Scientist: How does a small helical binder hold a surface that mixes arginines with exposed backbone and aromatic rings? The target is an RNA-binding protein from a Thermoprotei archaeon.

Target: MRGIRNRNTSREDKYGSNTLIILIKRTWHEPAQVHIGKKGITEELIAEIKRQLKKRRVIKVRILPSCIKVLNMDRREIAKRVAEKCNARLAGVRGYTFVIYKV

Starting minibinder: DLDEAANEAIRRAEYIAYKRGDDRLLEFAFMAWDLFDMYLDGEGSVEEMYAKLRELEELYEEVEADDEVMALAERIIELLRELIERKEQQ

The predicted pose of the binder on its target:
């Protein structure tokens, strides 16, 4: 039918969004690439996340219990703060994990 | 820690479901995440949480996997029940 050309014109117009959605879904199912521990949100952590984002565009981060105690912040606030500091977008939060991505 | 145990059990079930292409187990894991997030957020009533737990139990009956995976799914249900009970009592 579209053996000559791609028939999904709307997908071509949104190819960036569709690709990102696929990466985010895939990343949710993988182990977290970065853990936030007792040192909390440090410049070293932010630098590491930025390096991972350059390599993977989308990463999953795990918040360890020791981080919760140190920051006295709920998990959603931690995720928002990390995304902001990394100039990244927050895709979502599940339990003590969250996914962020570069646009 | 009960919260950490629940988080890890659900994460493991999701990973196994994804790697095996087990759609029923993946659906179970997603529903378990929804309930766990409801508990962590402090949103919804205890009755709403029990209703979602019953939905999770029904989905569990549709999962068909080896004994070890079924035990993991059962453990997730028990952990989430304990969390709801803790919230119900205070």

Colleague: Its first two helices offer acids to the arginines and hydrophobic side chains to the rest. All structures and outcomes here are computed, not measured.

Scientist: Estimate whether E4->D, in the binder's first helix, improves, impairs or maintains binding.

Colleague: It is predicted to improve it, so this candidate becomes the reference. Either acid pairs with target R62 and rests against P65. The shorter one may hold its charge more steadily, though the contacts show no difference.

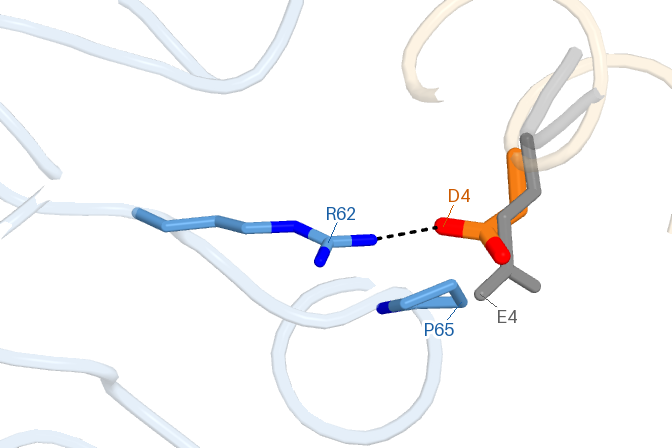
E4->D beside target R62 and P65, with the old side chain gray, the new one orange and target residues blue. Throughout, dashed lines are the polar contacts of just the one model drawn; the discussion ignores those that don't recur across predictions.

Scientist: Would N7->F outcompete the reference?

Colleague: No, it is expected to lose badly. Binder N7 lies against target Y96 and hydrogen-bonds to its backbone. Phenylalanine cannot make that bond, and no reliable binding arrangement emerges.

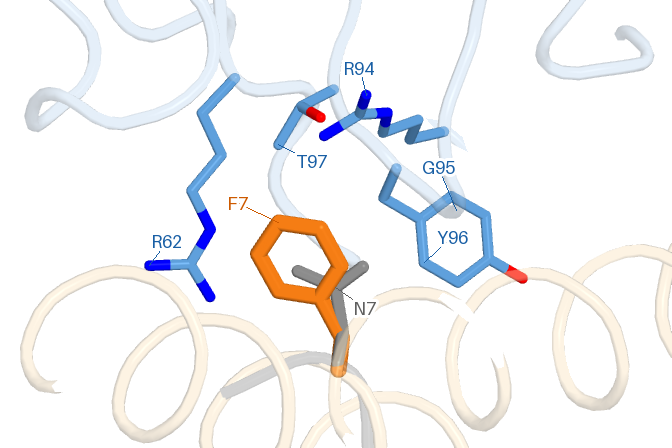
N7->F overlaid on the earlier pose, near target G95, Y96 and T97.

Scientist: Does binding survive Y18->Q with D37->L intact?

Colleague: No, predicted binding weakens sharply, leaving the placement uncertain. Y18 in the first helix covered target H29; D37 in the second paired with target R75 and bonded to the G95 backbone. Leucine can do neither of D37's jobs, but either edit could be responsible.

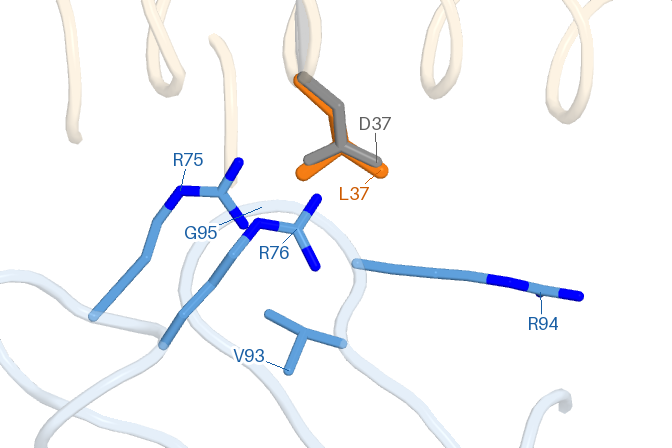
D37->L overlaid on the earlier pose, near target R75, R94 and G95.

Scientist: Is the binder improved by F30->D, in the second helix?

Colleague: It appears not; the prediction hardly changes, and the reference stays. Packing against target H29 and R94 gives way to a salt bridge with R94, perhaps an even trade.

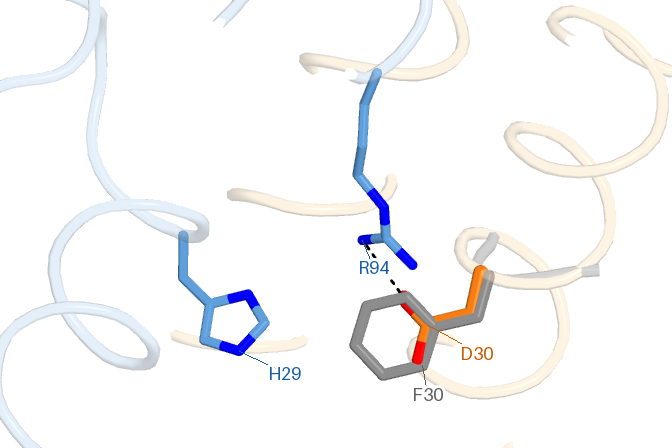
F30->D beside target H29 and R94.

Scientist: Would N7->F together with E14->S hurt how the binder sticks?

Colleague: Yes, it's predicted to hurt greatly, with no dependable pose. Serine removes the first-helix acid that engaged target H29 and R94. But N7->F is already this damaging alone, so the pair says little about position 14.

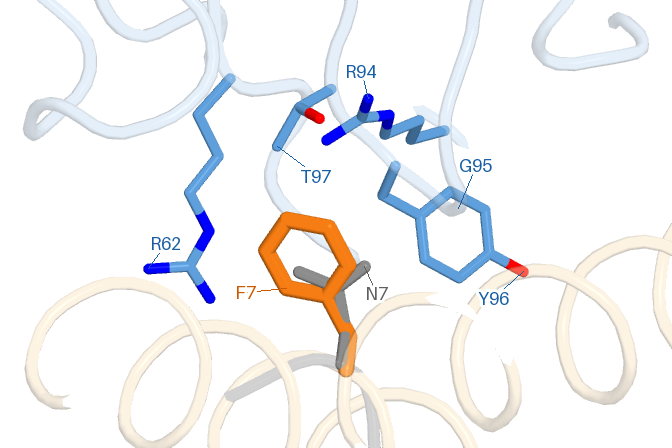
N7->F from the paired edit, overlaid on the earlier pose near target R94 and Y96.

Scientist: What is your estimate for L26->H, in the second helix?

Colleague: It likely impairs modelled binding. Histidine keeps leucine's contact with target H29 and adds a hydrogen bond to it. However, binder E14 loses its bonds to H29 and R94, and binder F30 loses touch with H29. The new bond seems to come at its neighbours' expense.

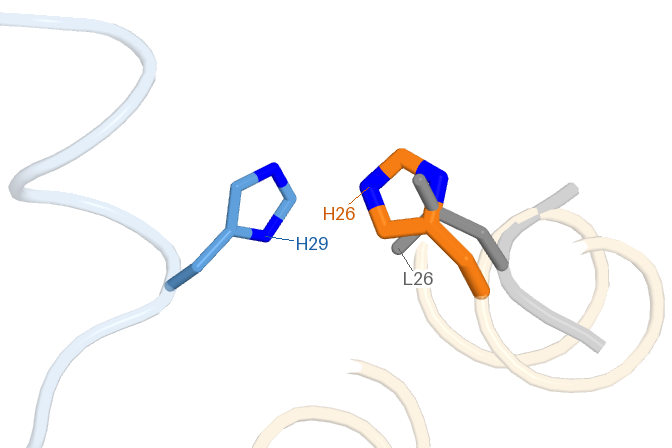
L26->H beside target H29.

Scientist: Would E14->S alone beat the reference?

Colleague: No, it is predicted to fall far behind, without a convincing pose. Glutamate touched and hydrogen-bonded to target H29 while forming a salt bridge with R94. Short, neutral serine presumably cannot link the two.

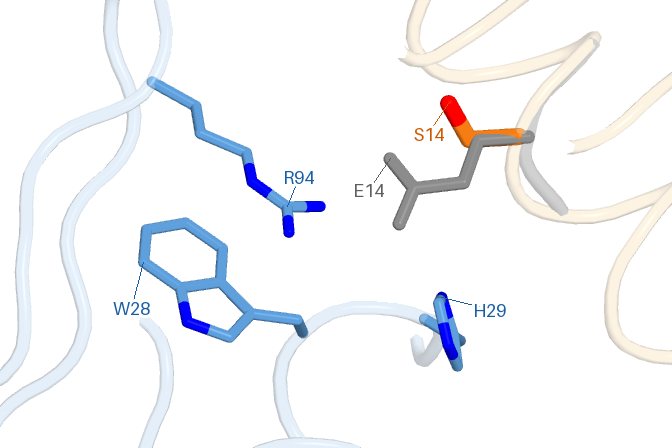
E14->S overlaid on the earlier pose, near target W28, H29 and R94.

Scientist: Does binding stay intact with W33->D and D41->Y, both in the second helix?

Colleague: No, computed binding drops steeply and the arrangement becomes uncertain. W33 lay over target R94 and G95, while D41 paired with target R75 and R76. A broad ring and a charge go together, so their costs cannot be separated.

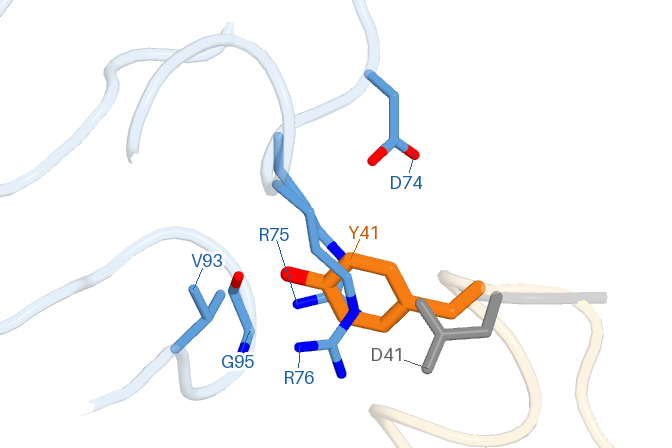
D41->Y overlaid on the earlier pose, near target D74, R75 and R76.

Scientist: Does E8->P make a better binder?

Colleague: It appears not; predicted binding is much worse, and no pose is trustworthy. E8 leaned on target R62 and formed a salt bridge with it. Proline removes the charge and may also distort the first helix.

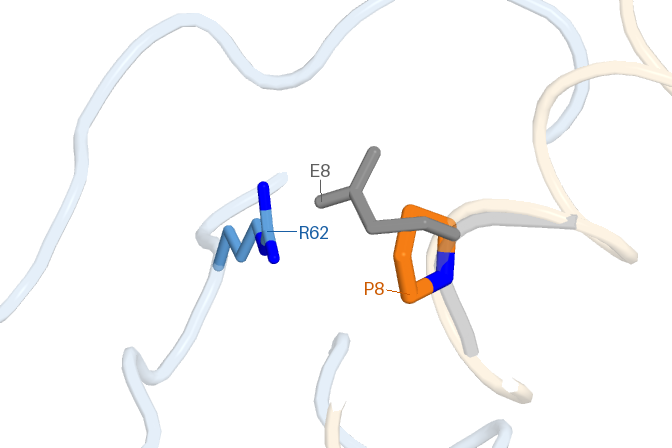
E8->P overlaid on the earlier pose, near target R62.

Scientist: Would R11->M with F36->L hurt?

Colleague: No, it's predicted to help greatly, and both edits enter the reference. Binder R11 had no stable partner, whereas methionine nestles against target R62 and T97, plausibly replacing charge repulsion with packing. In the second helix, F36 covered target G95 and Y96, while leucine only grazes G95. Binder D3 gains contact with Y96, and E8 loses its packing on R62. This candidate alone cannot divide the credit.

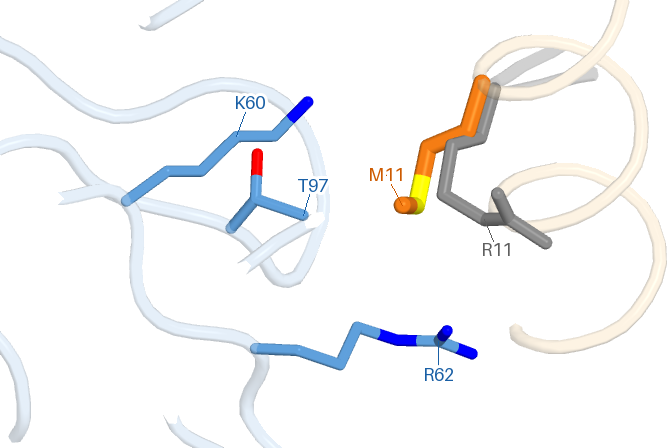
R11->M beside target K60, R62 and T97.

Scientist: Estimate the effect of N7->S.

Colleague: It is predicted to impair binding severely. Serine still touches target Y96 and bonds to its backbone, just as asparagine does, so the contacts don't explain the loss.

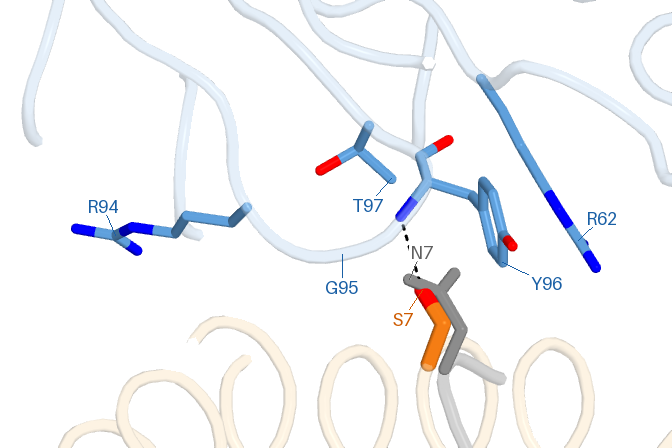
N7->S beside target G95, Y96 and T97.

Scientist: Would N7->E outcompete the reference?

Colleague: No, it is expected to lose heavily, with no credible pose. Glutamate is longer and lacks the amide that can donate a hydrogen bond to the target's Y96 backbone. Taken with phenylalanine and serine, this suggests the spot needs asparagine's particular size and polarity.

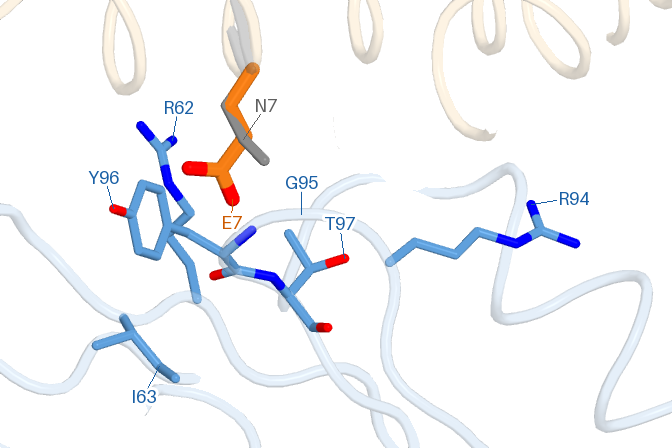
N7->E overlaid on the earlier pose, near target R62, Y96 and T97.

Scientist: Does binding survive D3->E, early in the first helix?

Colleague: Not intact; it weakens in the prediction. The longer acid keeps the hydrogen bond to target Y96 but no longer sits against that residue. Binder D1 picks up contact with target P65, apparently too little to compensate.

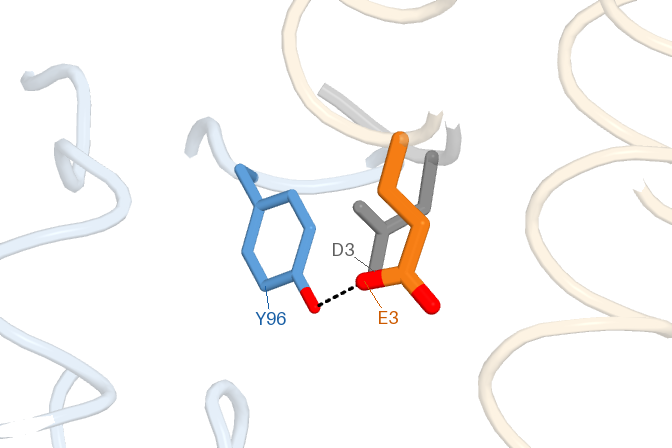
D3->E beside target Y96.

Scientist: Is the binder improved by E14->D?

Colleague: It appears so in the prediction, and this becomes the reference. Aspartate gives up packing on target H29 but retains the hydrogen bond to it and the salt bridge to R94. Unlike serine, it keeps the charge, and its shorter chain may cost less to hold in place.

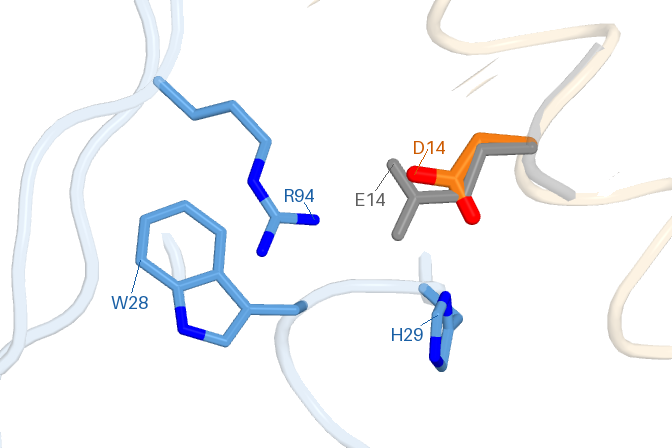
E14->D beside target W28, H29 and R94.

Scientist: Would F30->L hurt?

Colleague: No real effect is predicted, so F30 stays. In this reference phenylalanine only brushes target R94, and leucine does the same. As with aspartate earlier, the position seems tolerant.

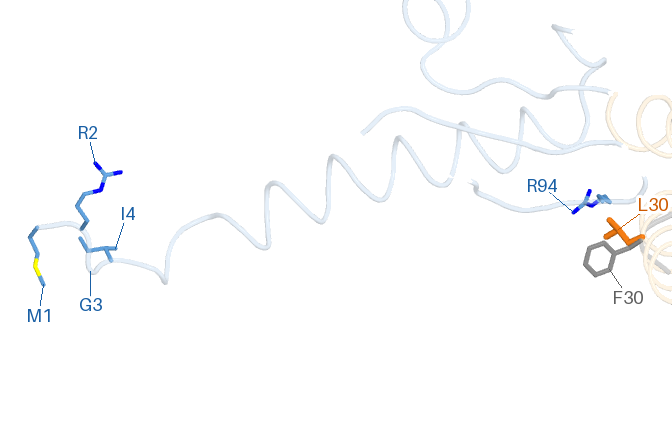
F30->L near target R94 and residues M1 to I4.

Scientist: How would you rate M11->R?

Colleague: It is expected to impair binding greatly. Packing on target R62 and T97 disappears, the binder shifts, and arginine merely skims target H35. Binder D14 also loses its salt bridge to R94. Since L36 is still present, this isolates methionine's value here; a positive charge probably sits poorly beside target R62.

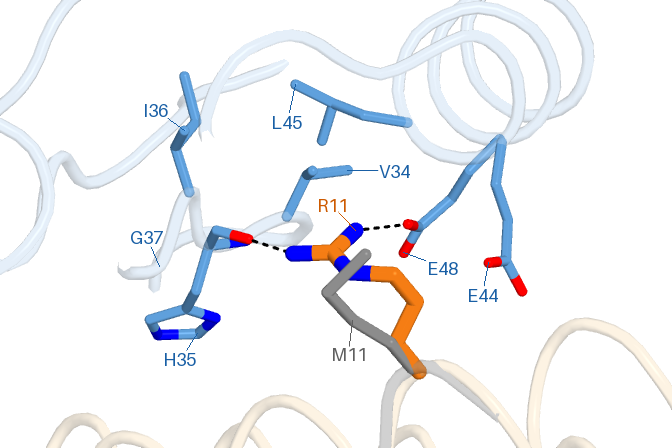
M11->R with the old binder overlaid on the new pose, near target V34, H35 and I36.

Scientist: Would L36->S outcompete the reference?

Colleague: No, it is predicted to lose by a wide margin. Leucine rests on target G95, while serine finds no lasting contact. Binder N7 also stops packing on target Y96, and E8 loses its salt bridge to R62. Hydrophobic bulk here may help seat the first helix.

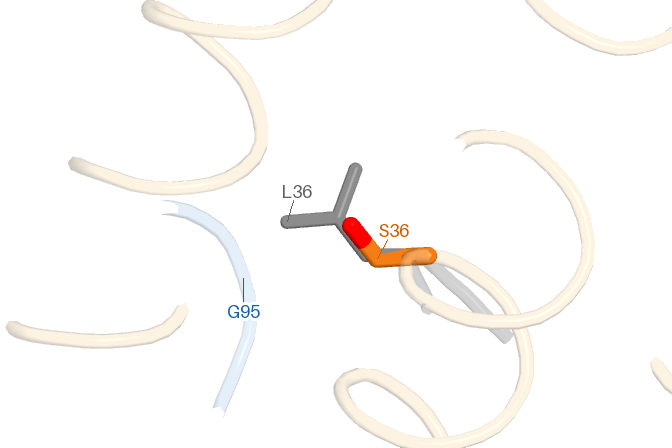
L36->S beside target G95.

Scientist: Does binding come through L40->F intact?

Colleague: No, modelled binding weakens. Both side chains reach from the second helix to target R75, G95 and Y96, but with phenylalanine, binder D3 loses its hydrogen bond to Y96. The larger ring may disturb the fit around that tyrosine.

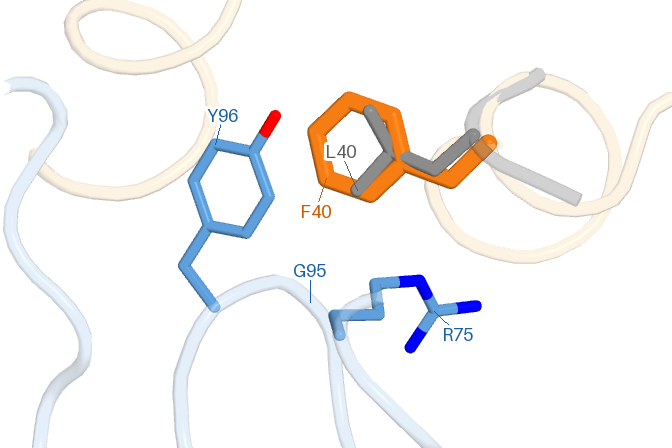
L40->F beside target R75, G95 and Y96.

Scientist: Which design comes out best overall?

Colleague: The one carrying E4->D, R11->M, F36->L and E14->D. It is predicted to bind far better than the start, with a confidently modelled interface.

Final sequence: DLDDAANEAIMRADYIAYKRGDDRLLEFAFMAWDLLDMYLDGEGSVEEMYAKLRELEELYEEVEADDEVMALAERIIELLRELIERKEQQ

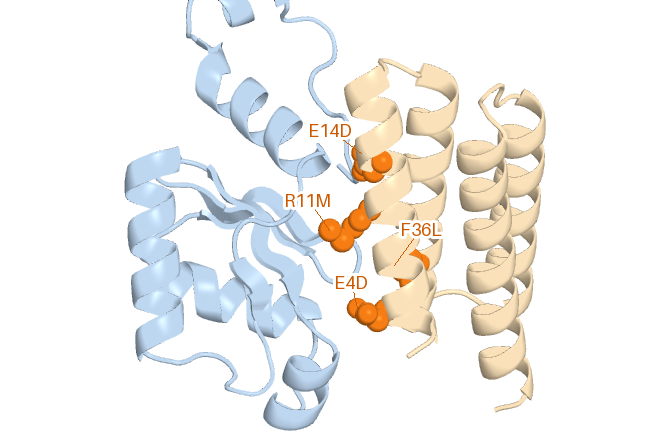
The final complex, with the target pale blue, the binder pale orange and the side chains that differ from the start as orange spheres.

Scientist: So what does this target want from a binder?

Colleague: The predictions favor acids facing its arginines: binder D4 and E8 at R62, D14 between H29 and R94, and D37 and D41 at R75, with D41 also reaching R76. Aspartate does better than glutamate at binder positions 3, 4 and 14.

They also favor a close fit around the target's G95 and Y96 loop, with asparagine bonding to the backbone from binder position 7 and leucines at 36 and 40. Binder M11 supplies uncharged packing on target R62 and T97, and L26 supplies it on H29. Binder Y18 and W33 add aromatic contact, though they, like D37 and D41, are only changed in pairs, so their individual worth is uncertain. Position 30 accepts quite different side chains.

In the binder, the predictions argue against replacing N7, and against arginine at 11, proline at 8, serine at 14 or 36, histidine at 26 and extra bulk at 40.